A glutamate beside a patch of leucine, isoleucine and alanine side chains marks this site on RimM, a ribosome maturation factor from Rikenellaceae. The binder is a nanobody, numbered sequentially rather than by an antibody scheme. All structures and binding changes here are computed predictions, not measurements.

Target: MNTLETVGKVSKPFGREGELIINLYDTFPEEFDKREPLFASIDALAVPLFIEKFERRGHSSALVTFADFDTQERAAELVGLELSLRTDDEEADDDIVYLEDLVGFRATFDGHPLRGEITDYIDSEQNPLFAITAEGREILVPAAEEMISALDIDAREITFVLPEGLLDLYL

Starting nanobody: QVQLVESGGGLVQAGGSLRLSCAASGINVINYILAWYRQDPGKQRALVARINLRGITNYDDSVKGRFTISRDNAKNTVHLQMNSLKPEDTAVYYCNAYNPLFKTDYWGQGTQVTVSS

Predicted structure:
């Protein structure tokens, strides 16, 4: 698939529960989200491999277990395969891959006339937030998928759908 | 709650056509990269076609020129037009919606496509 980037290779088996040592290429992201599948070419098809366990071992290797490949015998089938990650926004806007890339976007709110701009992204492992400046006030909005009704990368515009009454706390 | 519901599968003779549809609820597909995957009997689920937020498409080599993915953000749907079908296209086809910012995947239950010779 044209939207997959090779990021590593299954090197060898490890342990008795289908663990694998993976060599990580320089293209492997430093901040890896384990909920993303890795892709292998099996019978010339891009097959998603979902991660059960992932432990990075330095800069160039990781210990991994994949769902449905969690026995020594099944995992051995993957040895020697290259692994790829989805690069889904590569042609749309290479600069919009992370939540902090939305800083500077115009903010609108479903069902409310308020307009603003995302002025900061507060990166917290437990509660990431957008800071939105609107009408001279700062509004803190959870950086969560369910809060976003629409994203227009070309127009640099994002529309939020917020719990009823949340905006009233700021106005 | 998010729900993806596929329709349009069925039995068709080789050389025929089918149009798969996937209706989403609980998300706005405009925010998602949309895809069709298929799972051959006894095999793992594999990517068939994708369409990103800007409408740029990518296809597995085995379906290029025969299949067309499209999105309809206003109706909250994604489609797969499958032409010149072959027996090797027989599979369960799954709709997928992927949010590239939050790295979340949603999946449909699948629809069976069977291509007889």
């Amino acid at each position: 698939m044209n939207t997959l980037e090779t990021v590593g290779k299954v090197s060898k088996p490890f342990g008795r529960e289908g663990e694998l040592i993976i060599n990580l290429y320089d293209t492997f992201p430093e901040e890896f989200d384990k909920r993303e599948p890795l892709f292998a070419s099996i019978d010339a098809l891009a097959v998603p491999l979902f991660i059960e366990k992932f432990e990075r071992r330095g800069h160039s290797s990781a210990l991994v277990t994949f769902a449905d490949f969690d026995t020594q015998e099944r995992a051995a089938e993957l040895v020697g395969l290259e692994l790829s990650l989805r690069t889904d926004d590569e042609e749309a806007d290479d600069d919009i891959v992370y939540l902090e890339d939305l800083v500077g976007f115009r903010a609108t709110f479903d069902g409310h006339p308020l307009r603003g701009e995302i002025t900061d992204y507060i990166d917290s492992e437990q509660n990431p937030l957008f800071a939105i400046t609107a009408e001279g006030r700062e509004i803190l909005v959870p950086a969560a998928e369910e809060m976003i009704s629409a994203l227009d990368i070309d127009a640099r515009e994002i529309t939020f759908v917020l719990p009823e009454g949340l905006l009233d706390l700021y106005l | 709650q998010v729900q993806l519901v596929e329709s349009g599968g069925g039995l068709v003779q080789a050389g025929g056509s089918l149009r798969l549809s996937c209706a989403a609820s609980g998300i706005n597909v405009i925010n998602y990269i949309l895809a069709w995957y298929r799972q051959d009997p006894g095999k793992q689920r594999a990517l068939v076609a994708r369409i990103n937020l800007r409408g740029i498409t990518n296809y597995d080599d085995s379906v290029k020129g025969r299949f067309t993915i499209s999105r309809d953000n206003a109706k909250n749907t994604v489609h797969l037009q499958m032409n010149s079908l072959k027996p090797e296209d027989t599979a369960v086809y799954y709709c997928n919606a992927y949010n590239p910012l939050f790295k979340t995947d949603y999946w449909g239950q699948g629809t069976q496509v069977t291509v007889s010779s």

At the start, the nanobody's Tyr32, Asn99 and Thr104 hydrogen-bond to that glutamate, the target's Glu145. Each round mutates the nanobody and compares it with the baseline, the best design so far.

Q: What happens when Asn31 goes to Val in CDR1 and Pro100 to Asn in CDR3?

A: Computed binding drops sharply, and no reliable pose emerges. Asn31 hydrogen-bonds to the target's backbone at Ile148, Ser149 and Leu151, which valine's side chain cannot do. Pro100 only grazes the target's Val97 but may stiffen its loop, so either mutation could be responsible.

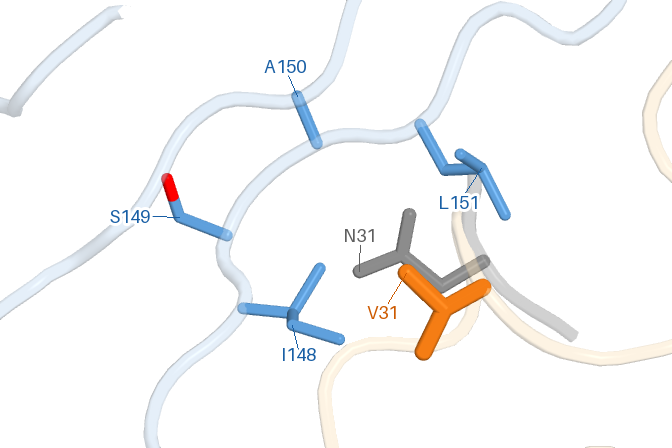
Asn31 to Val near target Ile148 to Leu151, with the old side chain gray, the new one orange and target residues blue. These views use one predicted model apiece and draw its polar contacts as dashes; the description keeps to bonds found in a majority of the models.

Q: How does Asn99 to Lys, in CDR3, fare?

A: Predicted binding is far weaker. Asn99 rests against the target's Glu145 and hydrogen-bonds to it, while the lysine variant finds no dependable pose. Opposite charges look attractive, but lysine is probably too long for this spot.

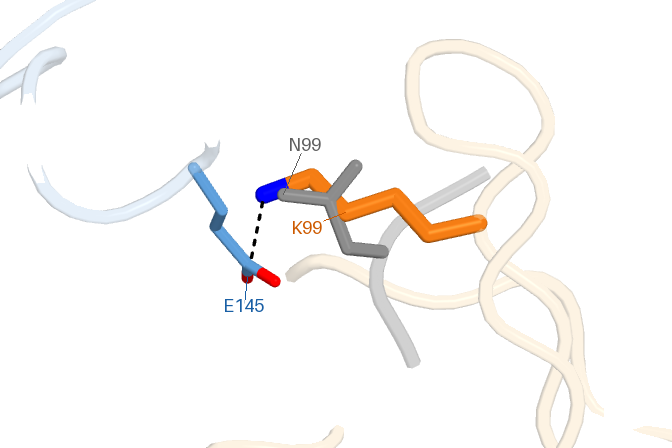
Asn99 to Lys beside target Glu145.

Q: What about Arg50 to His and Asn58 to Gln in CDR2, with Phe102 to Ala in CDR3?

A: The variant is a much poorer predicted binder, with no trustworthy pose. Arg50 sits near the target's like-charged Arg86, and Asn58 hardly reaches the target. Phe102 lies against the target's Leu99, Ala143, Ala144, Glu145 and Ile148, so losing its ring is the likeliest cause, though not an isolated one.

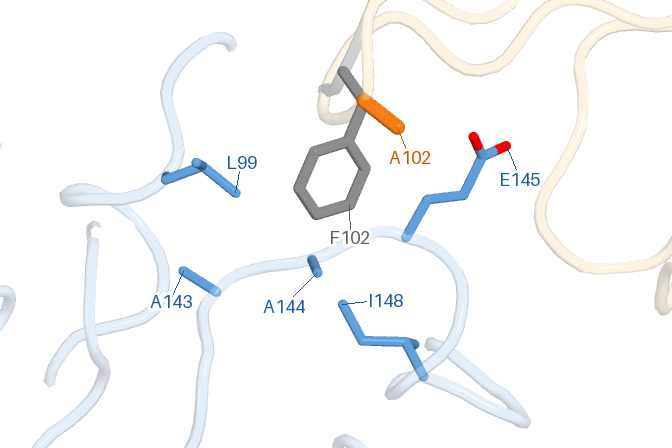
Phe102 to Ala, laid onto the earlier pose, with target Leu99, Ala143, Ala144, Glu145 and Ile148.

Q: What does the nanobody's Tyr98 to Glu do in CDR3?

A: Computed binding is about the same, and the baseline stays. The tyrosine only brushes the target's Glu36, and the glutamate finds no lasting partner. The pose shifts and sheds some packing elsewhere, apparently at little cost.

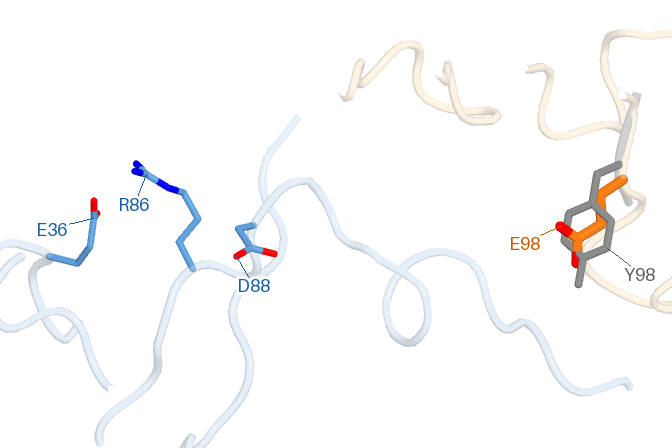
Tyr98 to Glu near target Glu36, Arg86 and Asp88.

Q: And Asn58 to Ser, in CDR2?

A: Computed binding goes up, making this the baseline. Asn58 skims the target's Asn2, whereas serine has no steady contact. The nanobody's Leu53 gains packing on the target's Ile153 as its Ile56 leaves the target's Glu91, so the benefit may come from CDR2 resettling.

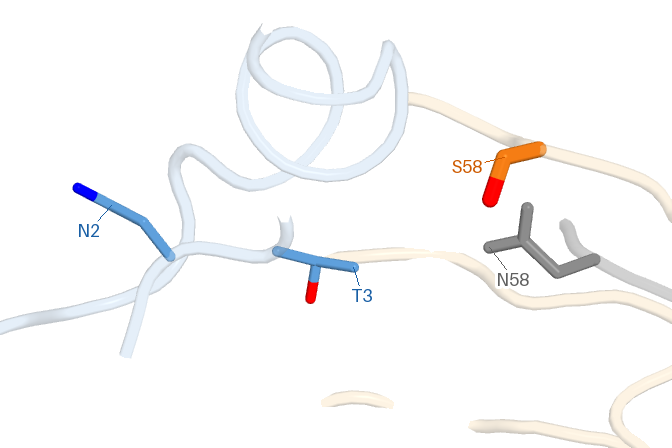
Asn58 to Ser near target Asn2 and Thr3.

Q: What follows from Gly55 to Asn in CDR2, plus Lys103 to Gly and Thr104 to Ser in CDR3?

A: Predicted binding is stronger, and all three carry forward. Position 55 has no steady contact either way, glycine gives up lysine's faint touch on the target's Val97, and serine keeps the hydrogen bond to its Glu145. The pose shifts, but these contacts do not explain the gain.

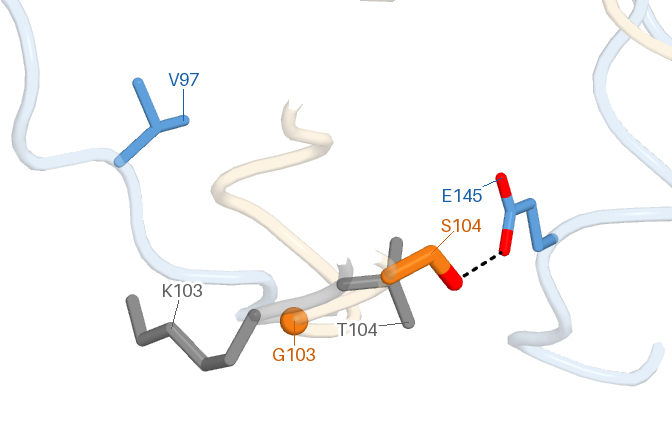
Thr104 to Ser and Lys103 to Gly, with target Val97 and Glu145.

Q: How do Arg50 to Glu and Phe102 to Tyr fare together?

A: The pair is predicted to diminish binding greatly. Arg50 by now forms a salt bridge with the target's Asp95, and glutamate loses it while bringing a like charge. Tyr102 keeps the ring's packing and adds a hydrogen bond to the backbone of the target's Ala143. The charge reversal is the likelier cause, though neither mutation is tested alone.

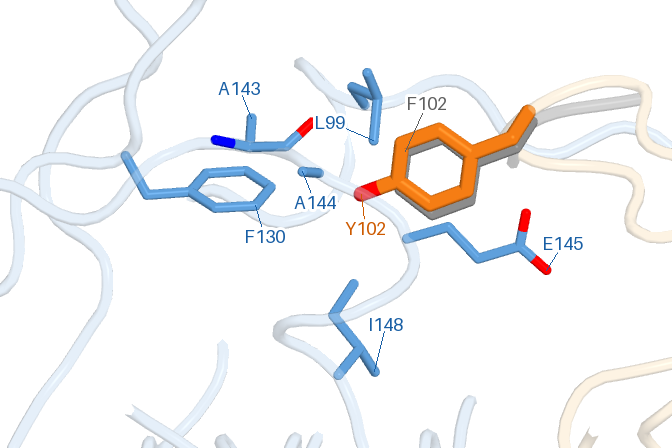
Phe102 to Tyr among target Leu99, Phe130, Ala143, Ala144, Glu145 and Ile148.

Q: What about Ile30 to Val and Asn31 to Asp in CDR1, with Ser104 to Asp?

A: Computed binding falls steeply, leaving no credible pose. Valine shortens a side chain that rests on the target's Ala150. Asp31 cannot donate asparagine's hydrogen bonds to the target's backbone, and Asp104 would put a negative charge against its Glu145. Any of these could contribute.

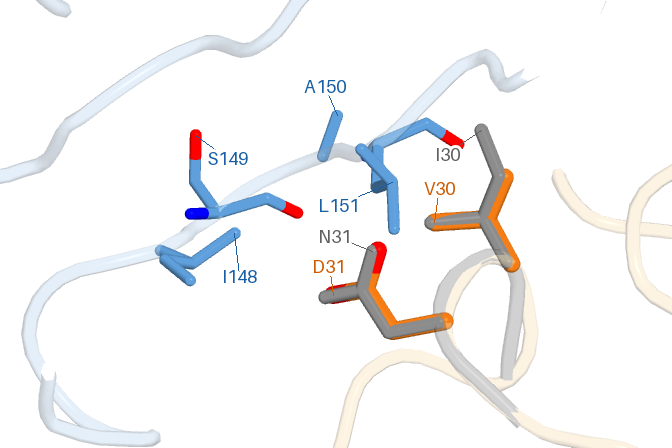
Asn31 to Asp and Ile30 to Val, laid onto the earlier pose, beside target Ile148 to Leu151.

Q: What does Asp105 to Asn do in CDR3?

A: Predicted binding is essentially unchanged, so the mutation is not kept. Neither side chain holds a steady contact with the target, which may be why removing the charge matters little here.

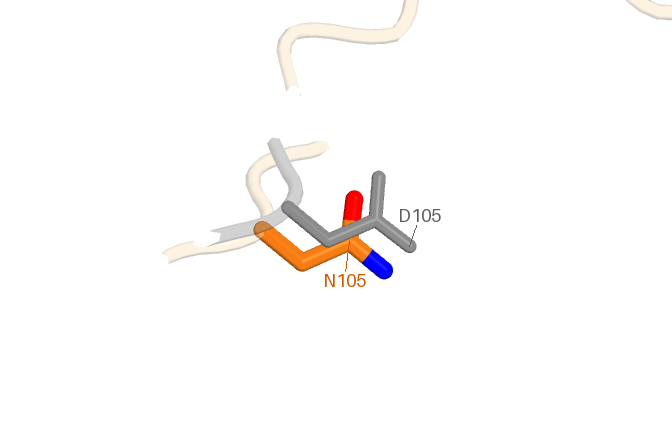
Asp105 to Asn, with no target residue close enough to draw.

Q: What comes of Ser58 to Tyr with Pro100 to Val?

A: This is a far poorer predicted binder. Ser58 now packs against the target's Glu91, which tyrosine only grazes, while Val100 keeps proline's contact with the target's Val97. The nanobody's Asn99 loses its hydrogen bond to Glu145, and its Leu101 leaves the target's Tyr98. Proline may be holding CDR3 in shape, but the tyrosine could also be responsible.

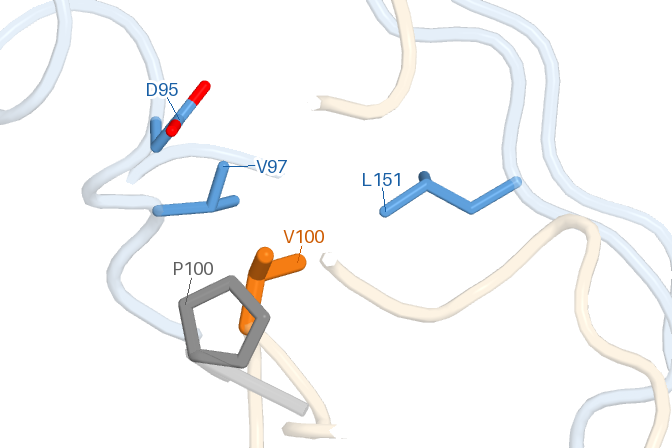
Pro100 to Val, with the old binder laid onto the new pose, near target Asp95, Val97 and Leu151.

Q: What comes of Ser58 to Lys with Asp105 to Asn?

A: Together they are predicted to boost binding, and both join the baseline. Lys58 gives up the contact with the target's Glu91, but Asn105 now packs on the target's Lys34 and Arg35 and hydrogen-bonds to the Lys34 backbone. The nanobody's framework Gln44 and Arg45 also settle onto the target's Pro48 and Phe50. Since Asn105 alone made no difference, the gain seems to need Lys58, by itself or in combination.

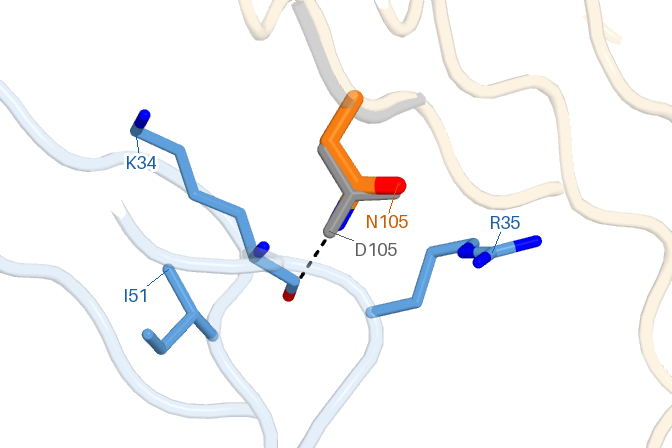
Asp105 to Asn, with the old binder laid onto the new pose, beside target Lys34, Arg35 and Ile51.

Q: How does Ile33 to Thr, in CDR1, fare?

A: Computed binding goes down a long way. Threonine keeps isoleucine's packing on the target's Asp95 and adds a hydrogen bond to it. However, the nanobody's Asn52 loses its own bond to Asp95, and its Leu101 loses the target's Tyr98. Isoleucine's shape may support the neighboring contacts.

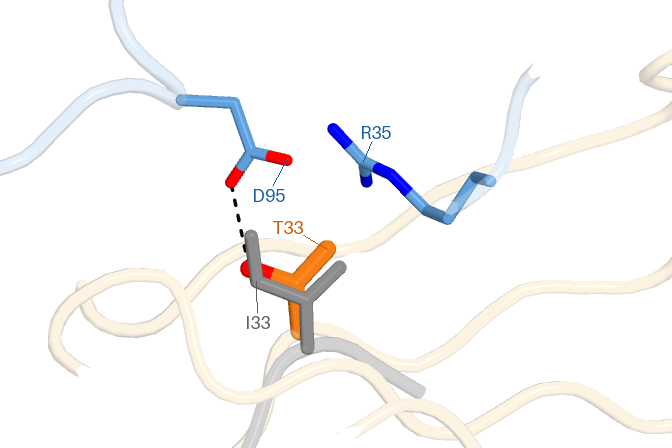
Ile33 to Thr near target Arg35 and Asp95.

Q: And Ile30 to Tyr together with Ile33 to Thr?

A: Predicted binding is much weaker than the baseline's. Tyr30 packs on the target's Ala150 as isoleucine does, while Thr33 again bonds to its Asp95 and the same Asn52 and Leu101 contacts disappear. Thr33 alone is enough for a large drop, so little can be said about Tyr30.

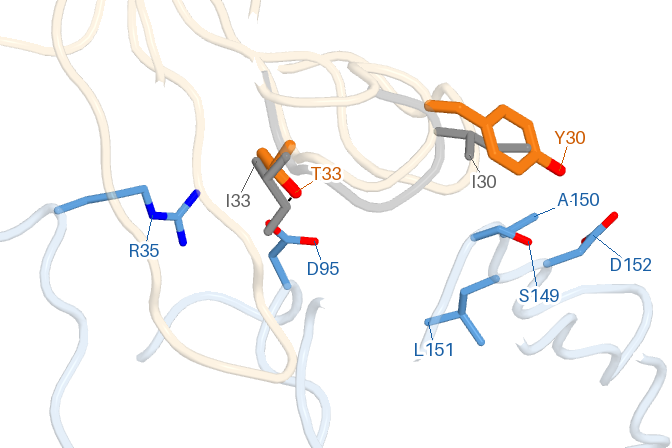
Ile30 to Tyr and Ile33 to Thr, with target Arg35, Asp95 and Ser149 to Asp152.

Q: What does Asn31 to Trp do?

A: It is predicted to diminish binding severely. Asparagine's hydrogen bonds to the target's Ser149 and Leu151 backbone give way to packing on its Glu145, Ile148 and Leu151. The pose shifts, and the nanobody's Ile30, Gln44 and Arg45 lose packing. A bulky ring seems a poor substitute for a small amide facing exposed backbone.

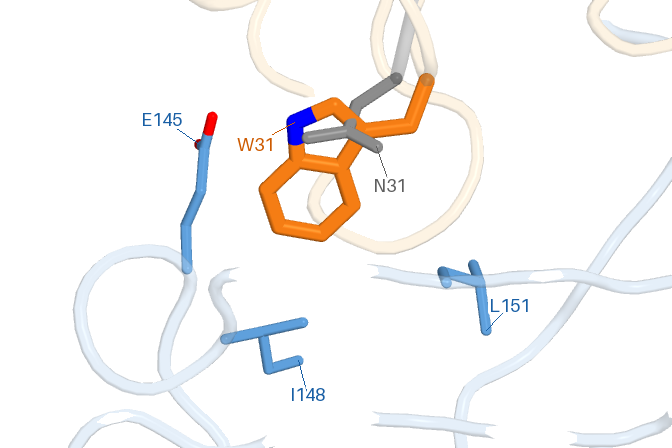
Asn31 to Trp, with the old binder laid onto the new pose, against target Glu145, Ile148 and Leu151.

Q: What about Ile33 to Phe?

A: Computed binding drops heavily. Phenylalanine still packs on the target's Asp95, but the pose shifts and the nanobody's Arg50 loses its salt bridge there. Both a smaller polar residue and a larger aromatic one disturb contacts to Asp95, suggesting that fit matters at position 33.

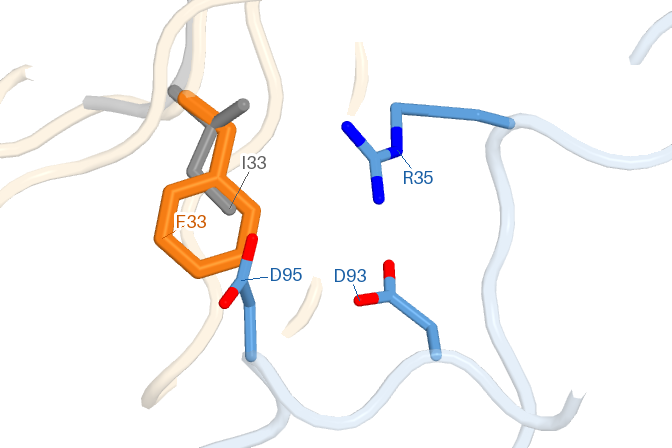
Ile33 to Phe near target Arg35, Asp93 and Asp95.

Q: What happens when Ser104 returns to Thr?

A: Predicted binding holds roughly level, and serine stays. Either hydroxyl bonds to the target's Glu145, while a few contacts elsewhere come and go. This suggests that serine was not the main source of the earlier three-mutation gain.

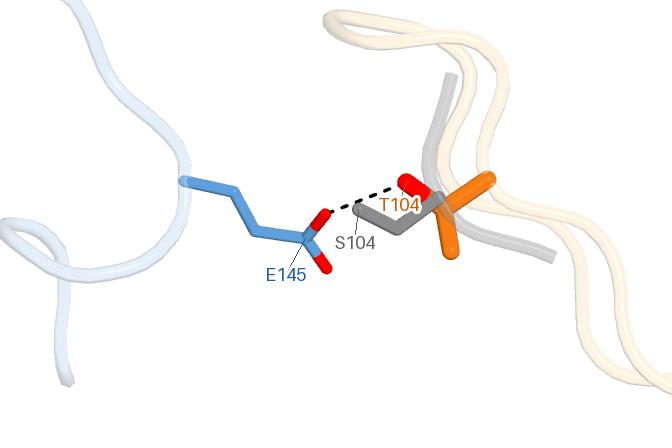
Ser104 to Thr beside target Glu145.

Q: How does Arg50 to Pro fare?

A: The variant is a far poorer predicted binder and has no reliable pose. Proline cannot reproduce arginine's packing and salt bridge with the target's Asp95, and it may also distort the nanobody's backbone.

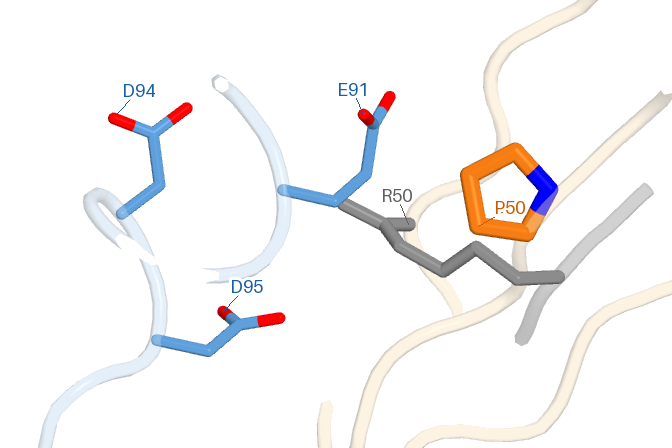
Arg50 to Pro near target Glu91, Asp94 and Asp95.

The best design carries Gly55 to Asn, Asn58 to Lys, Lys103 to Gly, Thr104 to Ser and Asp105 to Asn. Its predicted binding is far stronger than the starting nanobody's, and its interface is modelled with confidence.

Final nanobody: QVQLVESGGGLVQAGGSLRLSCAASGINVINYILAWYRQDPGKQRALVARINLRNITKYDDSVKGRFTISRDNAKNTVHLQMNSLKPEDTAVYYCNAYNPLFGSNYWGQGTQVTVSS

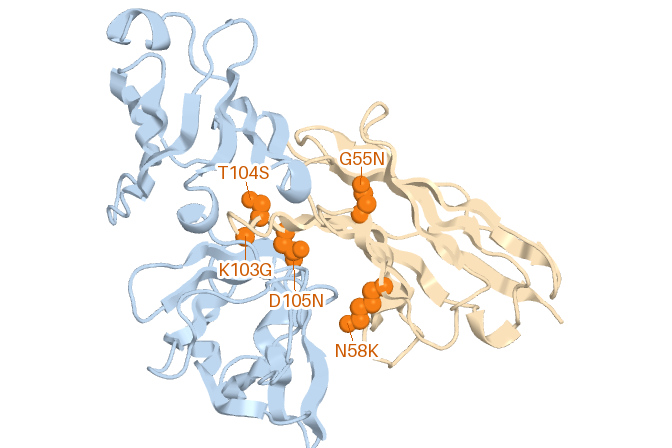
The final complex, with the target pale blue, the binder pale orange and side chains that differ from the start as orange spheres.

The predictions favor compact, neutral hydrogen-bond donors at the target's Glu145: the nanobody's Asn99 and Ser104 or Thr104, alongside Tyr32. The exposed target backbone at Ser149 and Leu151 suits the amide of Asn31. The hydrophobic patch around the target's Leu99 and Ile148 takes the nanobody's Leu101 and Phe102, although neither is tested alone. The target's Asp95 suits a positive Arg50, with Asn52 hydrogen-bonding and Ile33 packing beside it.

The predicted gains come from mutations at the margins, at nanobody positions 55, 58 and 103 to 105, that preserve this core. The predictions disfavor lysine at 99, tryptophan at 31, threonine or phenylalanine at 33 and proline at 50. Less certainly, they argue against replacing Pro100 or pointing acidic side chains at the target's Glu145 and Asp95.